# Side-chain swaps in a minibinder against a PepSY-type target

Target, the peptidase propeptide and YPEB domain-containing protein of Daejeonella lutea: MYLKSLLFLLLSPFFITNQSVITLSEMERSISIDSKEFEKMVQPKGFKLSASFKDPIREDRDISFYDKGETAKEYASIKKSSHNGRVVSIEYSSYDQKEHENLIKQALSSGYRRISDVTPTYEQGQLIVSPSSFVDFQGNKTYITVVSDQLISTKIGL

Starting binder, 91 residues: MIAEVLKDALRRAVSDVDPVDDSDDLRVYEVETDDVKVKVFVPPHVDGGPRRLFIVIFERTADGELEPIEEFSLTLDDARALLELLREELA

Structure prediction before any mutation:
Amino acid sequence: MYLKSLLFLLLSPFFITNQSVITLSEMERSISIDSKEFEKMVQPKGFKLSASFKDPIREDRDISFYDKGETAKEYASIKKSSHNGRVVSIEYSSYDQKEHENLIKQALSSGYRRISDVTPTYEQGQLIVSPSSFVDFQGNKTYITVVSDQLISTKIGL
Amino acid sequence: MIAEVLKDALRRAVSDVDPVDDSDDLRVYEVETDDVKVKVFVPPHVDGGPRRLFIVIFERTADGELEPIEEFSLTLDDARALLELLREELA
């Protein structure tokens, strides 16, 4: 069939891919990189370091927070957890419900399988995707997606 | 009660952050009862976003050990809002 038809088929995934601040693929690629590489990935998206400290609960772990946006609708944050200088978990938070639903759809279409009847926890290989949401103290619903390394993050907690 | 312990730990932490804070150290405020401990961590401020608190809640197991059961962060504004809510609900 003709080149235009083939090119359209190749471009169709881009129309399906949401225009979220961060994609599931980017969250997956964040696992096991160092902090400098992580910052290079997220700083062009507008994230700036807002807190960084040694994890007081887990040895050889560090916690960093990155924030973007000036308004509530544009606000997003990332909590990065590192073990011995390599990312083992990232938690992405925003007020964008469509983005959150699209991240879950990306997980399901990529072959993640639900592994808990109680919580929406999804697994593929060594990676865990854990979506959730809550209403913050100002009444805004916050959507959270955690991607973590199952093998290294066994002591991260619940 | 977890809520009472959380309120007390948050009160201590929020009180010390209200002034301009330029400390380079991670500060910790904790309150413990027989069954529950709450730690509220105040990391150094970094110019890039709102000030944050990091909270860990521990519960004593049947074996007598304190185990973390919950951890989360709050912006300073959200922590103040939660403290006010807890003060009203526990009054």

The target site combined a largely hydrophobic patch (Phe53, Pro56, Ile57, Ile63, Phe65), nearby charges (Arg58, Asp67, Lys79) and the region around Asp136 and Phe137. All structures and outcomes here are model predictions, with no experimental test. Every swap was made in the binder, starting from the best design so far, called the reference.

## 1. Leu26→Phe, Arg52→Asn, Leu82→Phe

These swaps were predicted to bind far worse than the reference. Leu26 and Leu82 had touched target Phe53 and Phe137, respectively, while Arg52 had paired with target Asp67 and hydrogen-bonded to target Tyr75. Neutral asparagine cannot form that salt bridge, but no reliable complex emerged to identify the cause.

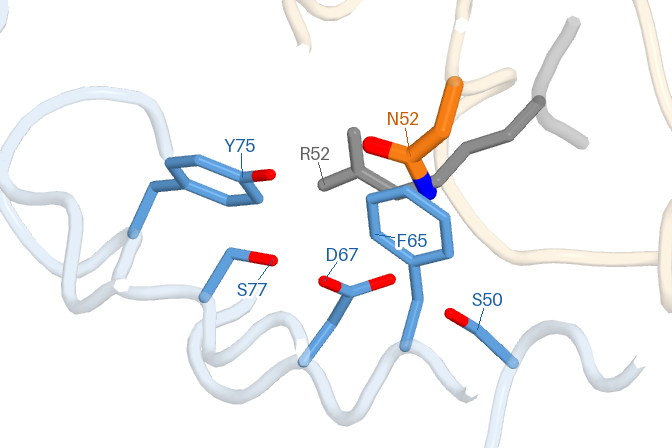
Arg52→Asn near target Phe65, Asp67 and Tyr75, with the old side chain gray, the new one orange and target residues blue. The close-ups each come from a single predicted structure, whose polar contacts are dashed; the text counts only contacts that most of the models share.

## 2. Leu26→Ile, Val46→Ser

The binder bearing these loop swaps was expected to stick far less well. Leu26 had met target Phe53, and Val46 target Leu49 and Ser50. Altered branching or lost hydrophobic surface may have mattered, but the binding geometry was again uncertain.

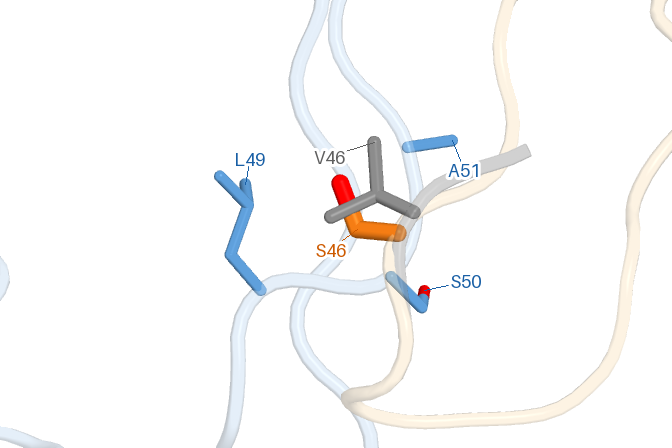
Val46→Ser near target Leu49, Ser50 and Ala51.

## 3. Asp78→Lys

This variant was predicted to bind much more strongly and became the reference. On helix 2, Asp78 had hydrogen-bonded to target Gln138 but sat near the like charge of target Asp136. Lysine formed a salt bridge with Asp136 and a hydrogen bond to target Tyr95. Turning repulsion into attraction probably explained the gain.

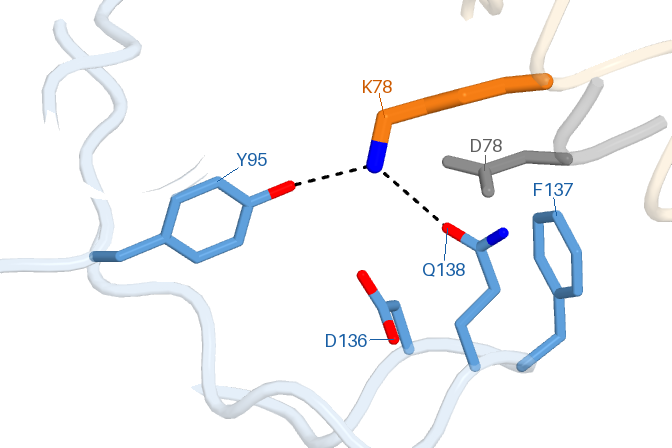
Asp78→Lys near target Tyr95, Asp136 and Gln138.

## 4. Val20→Gly, Phe54→Tyr, Leu85→Phe

Modelled binding improved, and all three swaps were carried forward. On strand 3, Tyr54 kept phenylalanine's contacts with target Phe53, Pro56, Ile63 and Phe65 and added a hydrogen bond to target Lys79, which lost its salt bridge with binder Glu71. Position 85 stayed against target Phe137, and position 20 made no lasting contact. Individual contributions were unresolved.

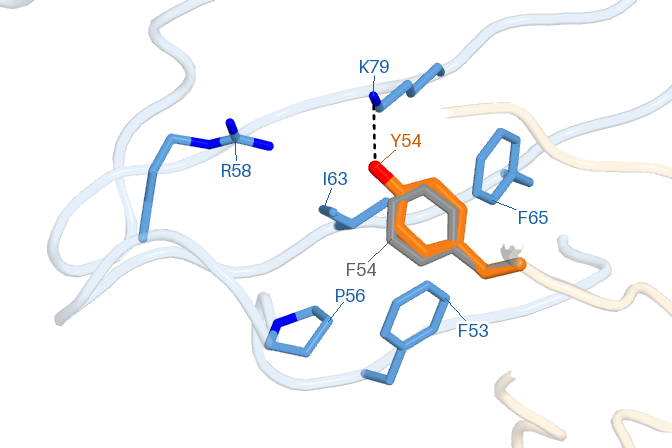
Phe54→Tyr among target Phe53, Pro56, Ile63, Phe65 and Lys79.

## 5. Leu26→Tyr, Val46→Ser, Val56→Ala

The prediction was far worse than for the reference. The swapped positions kept their respective target partners: Phe53, Leu49 with Ser50, and Ile57. Binder Pro43 and Pro50 lost contacts with target Ala51 and Ser50, suggesting a shifted loop, although the contacts did not explain so large a drop.

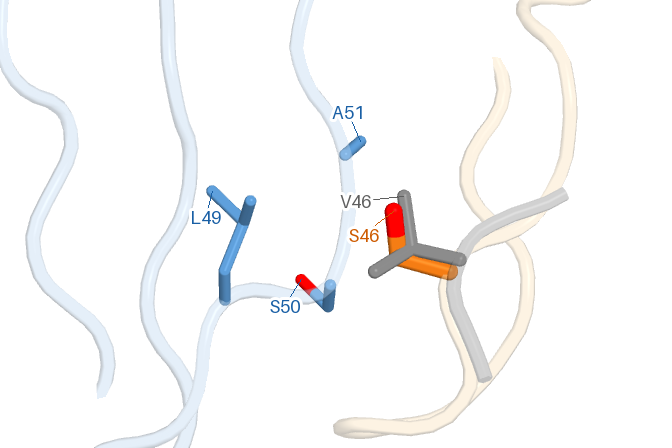
Val46→Ser beside target Leu49 and Ser50.

## 6. Tyr54→Val

With valine here, the binder was expected to hold far less tightly. It still touched target Phe53 and Phe65 but lost Pro56, Ile63 and the hydrogen bond to Lys79. Binder Glu71 regained target Lys79, apparently too little to offset the missing ring.

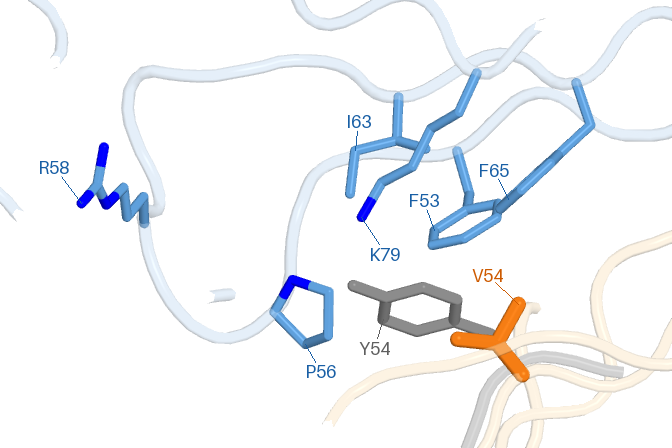
Tyr54→Val among target Phe53, Pro56, Ile63, Phe65 and Lys79.

## 7. Leu26→Ala

This variant was predicted to bind more weakly. Alanine no longer reached target Phe53, and binder Phe58 lost target Ile57 as other contacts rearranged. The loop probably needed leucine's reach to cover the Phe53 ring.

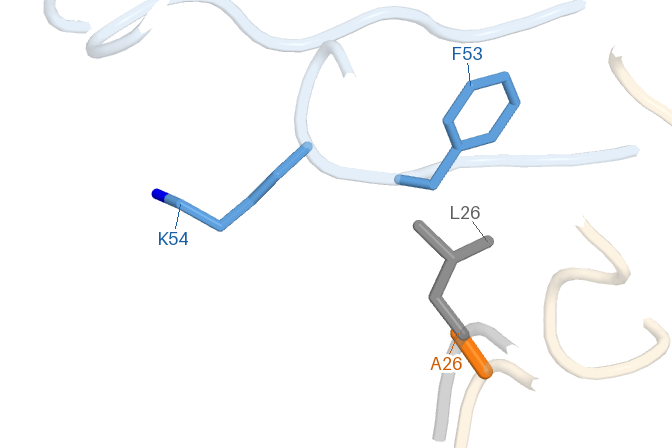
Leu26→Ala near target Phe53 and Lys54.

## 8. Glu71→Gln, Ser73→Ala

Computed binding worsened sharply with these strand 4 swaps. Glu71 had formed a salt bridge with target Arg58 despite lying near target Asp55, whereas glutamine only grazed target Ile57. Position 73 kept its contact with target Phe65. The lost charge pair was a plausible cause, though not isolated.

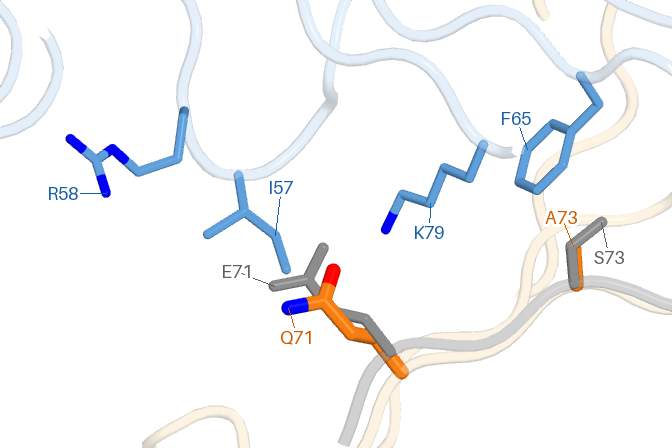
Glu71→Gln and Ser73→Ala near target Ile57, Arg58 and Phe65.

## 9. Phe41→Tyr, Ser73→Gly

This pair was predicted to bind better and became the reference. Tyr41, on strand 2, kept a ring against target Pro56, while Gly73 largely withdrew from target Phe65. Binder Arg52 and Tyr54 gained contacts with target Ala51 and Lys79, respectively. The sheet may have settled closer, but neither swap could be credited alone.

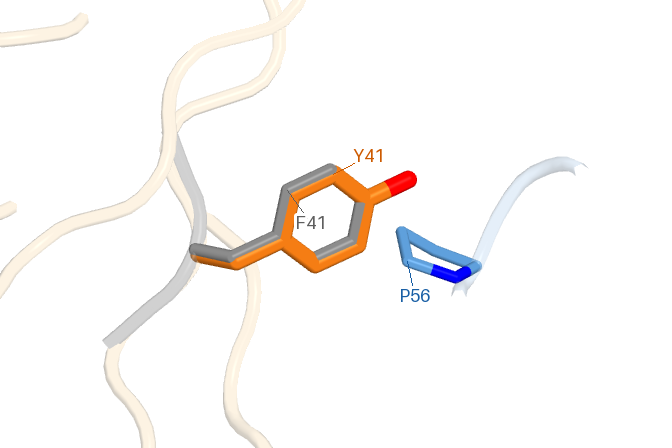
Phe41→Tyr beside target Pro56.

## 10. Tyr54→Ile

The isoleucine-bearing binder was expected to stick far less well. Of tyrosine's target partners, only Phe53 remained. Binder Leu26 also lost target Phe53, and binder Glu71 lost target Arg58. As with valine, a branched aliphatic side chain seemed unable to span the patch.

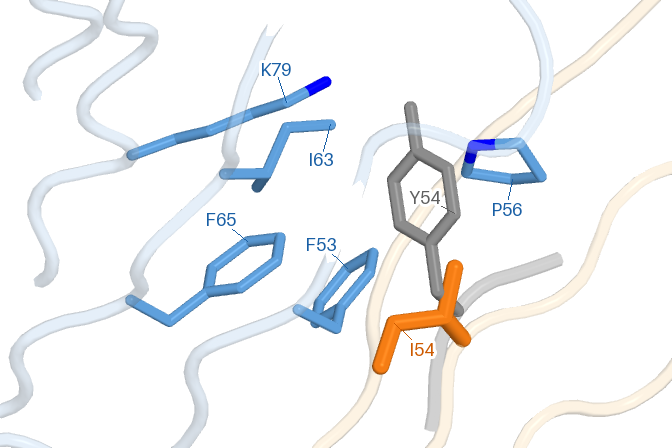
Tyr54→Ile among target Phe53, Pro56, Ile63, Phe65 and Lys79.

## 11. Val56→Met, Lys78→Ser, Ala81→Ile

This variant was predicted to bind more weakly. Met56 stayed against target Ile57, and Ile81 extended alanine's contact with target Phe137 to Gln138. Ser78 gave up the salt bridge to target Asp136 and hydrogen bonds to target Tyr95 and Gln138, the likeliest source of the decline.

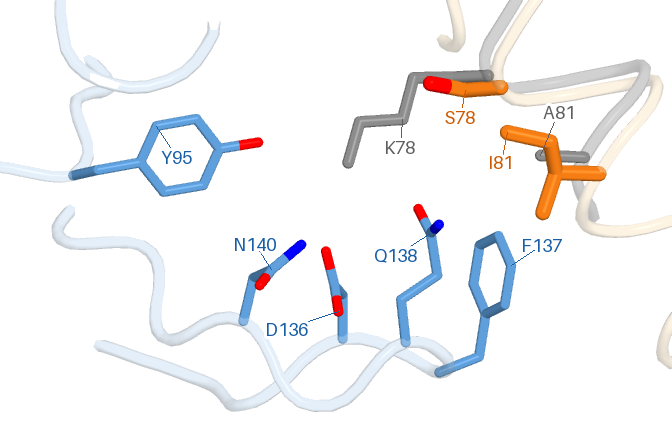
Lys78→Ser and Ala81→Ile near target Tyr95, Asp136, Phe137 and Gln138.

## 12. Glu71→Lys, Thr75→Lys, Leu82→Tyr

Modelled binding declined. Binder Lys75 made fuller contact with target Tyr75 than threonine had, and Tyr82 remained against target Phe137. Lys71, like glutamine earlier, lost the salt bridge to target Arg58, again suggesting a preference for an acid there.

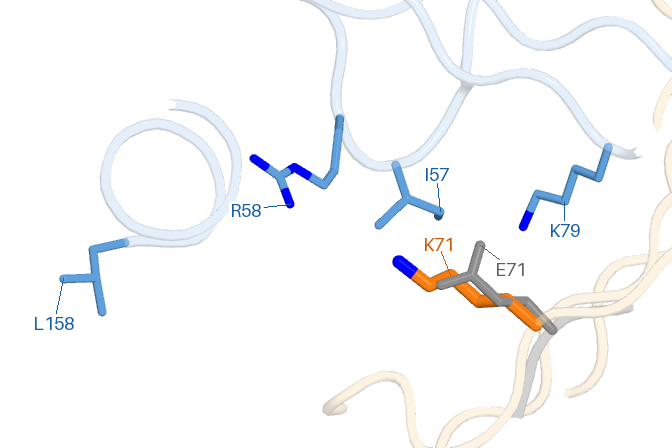
Glu71→Lys near target Ile57, Arg58 and Lys79.

## 13. Leu26→Lys, Ala81→Gly

The predicted result was worse than the reference. Lys26 lost target Phe53, Gly81 only brushed target Phe137, and binder Lys78 lost its salt bridge with target Asp136. Glycine can loosen a helix, which may have compounded the loss of hydrophobic contact.

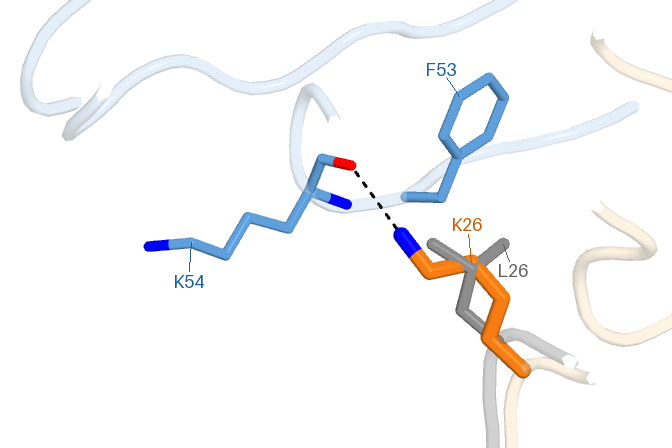
Leu26→Lys near target Phe53 and Lys54.

## 14. Tyr41→Thr, Pro68→Phe

The binder carrying these swaps was expected to hold less tightly. Thr41 only skimmed target Pro56, where a ring had rested. Phe68, on strand 4, engaged target Ile57 more than proline had, but binder Phe58 lost that partner and binder Leu26 lost target Phe53. The new ring apparently did not compensate.

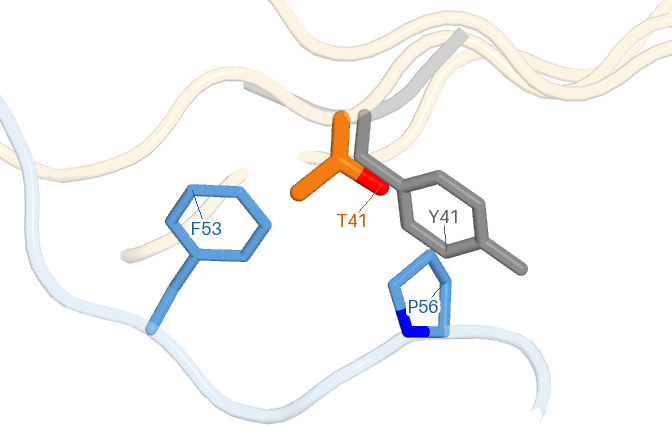
Tyr41→Thr near target Phe53 and Pro56.

## 15. Pro43→Trp, Gly48→Trp, Gly49→His

This variant was predicted to bind far more weakly and gave no dependable complex. Pro43 had rested on target Ala51 and Phe53, and the glycines had lightly touched the target from Lys48 to Ser50. The bulky rings may have crowded the interface or distorted the loop.

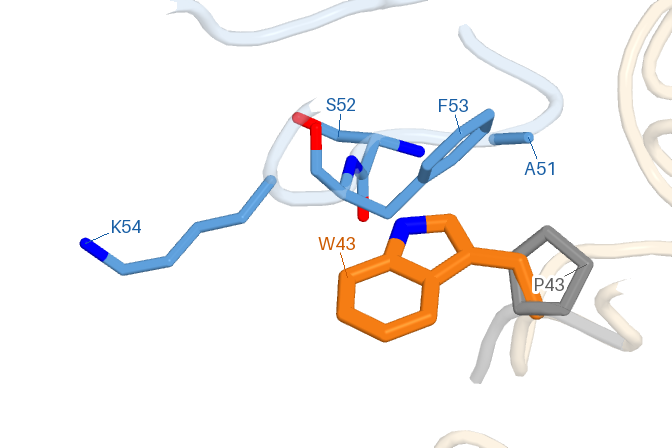
Pro43→Trp laid onto the earlier design's pose, near target Ala51 and Phe53.

## 16. Pro50→Lys, Ala81→Leu

Computed binding held roughly steady, and the reference was retained. In the loop, Lys50 kept proline's contact with target Asp67, without a salt bridge, and exchanged target Ser50 for Tyr75. Leu81, like alanine, lay against target Phe137.

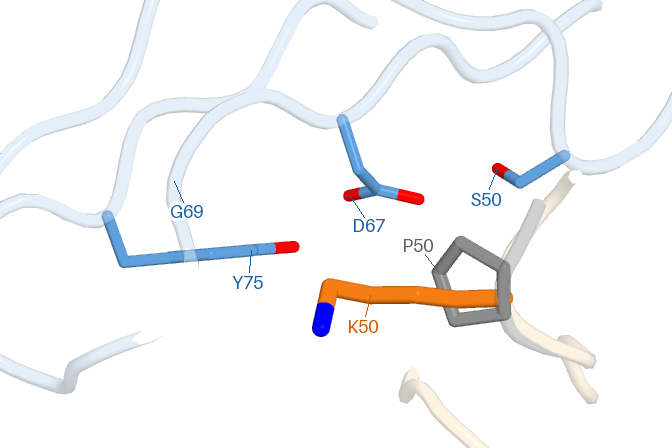
Pro50→Lys near target Ser50, Asp67 and Tyr75.

## 17. Gly48→Arg

Predicted binding was about equal to that of the reference, which stayed in place. Glycine had grazed target Lys48, and arginine added only glancing contacts with target Gln43 and Leu49. New backbone hydrogen bonds to target Leu49 and Ser50 may have been offset by lost packing at target Ser50 and Ala51.

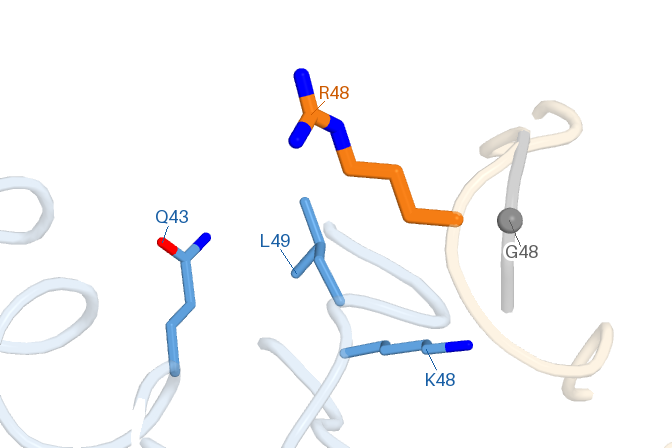
Gly48→Arg near target Gln43, Lys48 and Leu49.

## The best design and what the target favors

The best design came from step 9 and carried Val20→Gly, Phe41→Tyr, Phe54→Tyr, Ser73→Gly, Asp78→Lys and Leu85→Phe. It was predicted to bind far better than the starting binder, with a confidently modelled interface.

Final sequence: MIAEVLKDALRRAVSDVDPGDDSDDLRVYEVETDDVKVKVYVPPHVDGGPRRLYIVIFERTADGELEPIEEFGLTLDKARALLEFLREELA

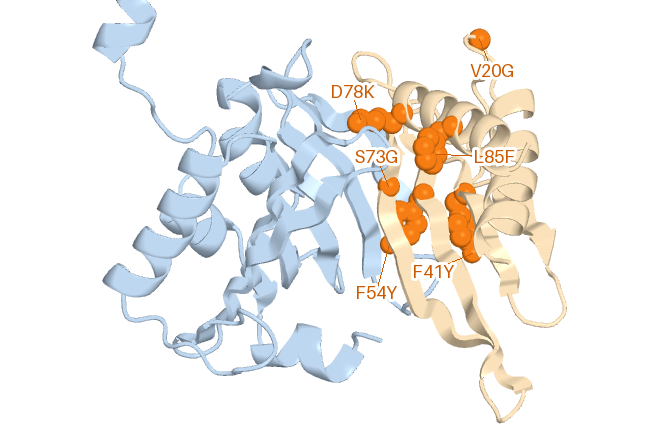
The final complex, with the target pale blue, the binder pale orange and side chains that differ from the start as orange spheres.

Single swaps gave the clearest guidance. The predictions favored lysine at binder position 78 opposite target Asp136, tyrosine at 54 spanning the hydrophobic patch to target Lys79, and leucine at 26 against target Phe53. They disfavored an acid at 78, short branched side chains at 54 and truncation at 26.

Combined swaps suggested keeping binder Glu71 opposite target Arg58, binder Arg52 opposite target Asp67, and a ring at 41 against target Pro56. The best model also covered target Ile57 with binder Val56 and Phe58, and target Phe137 with binder Ala81, Leu82 and Phe85. Binder positions 48 and 50 appeared tolerant, but the predictions argued against filling that loop with bulky rings and, less certainly, against serine at 46.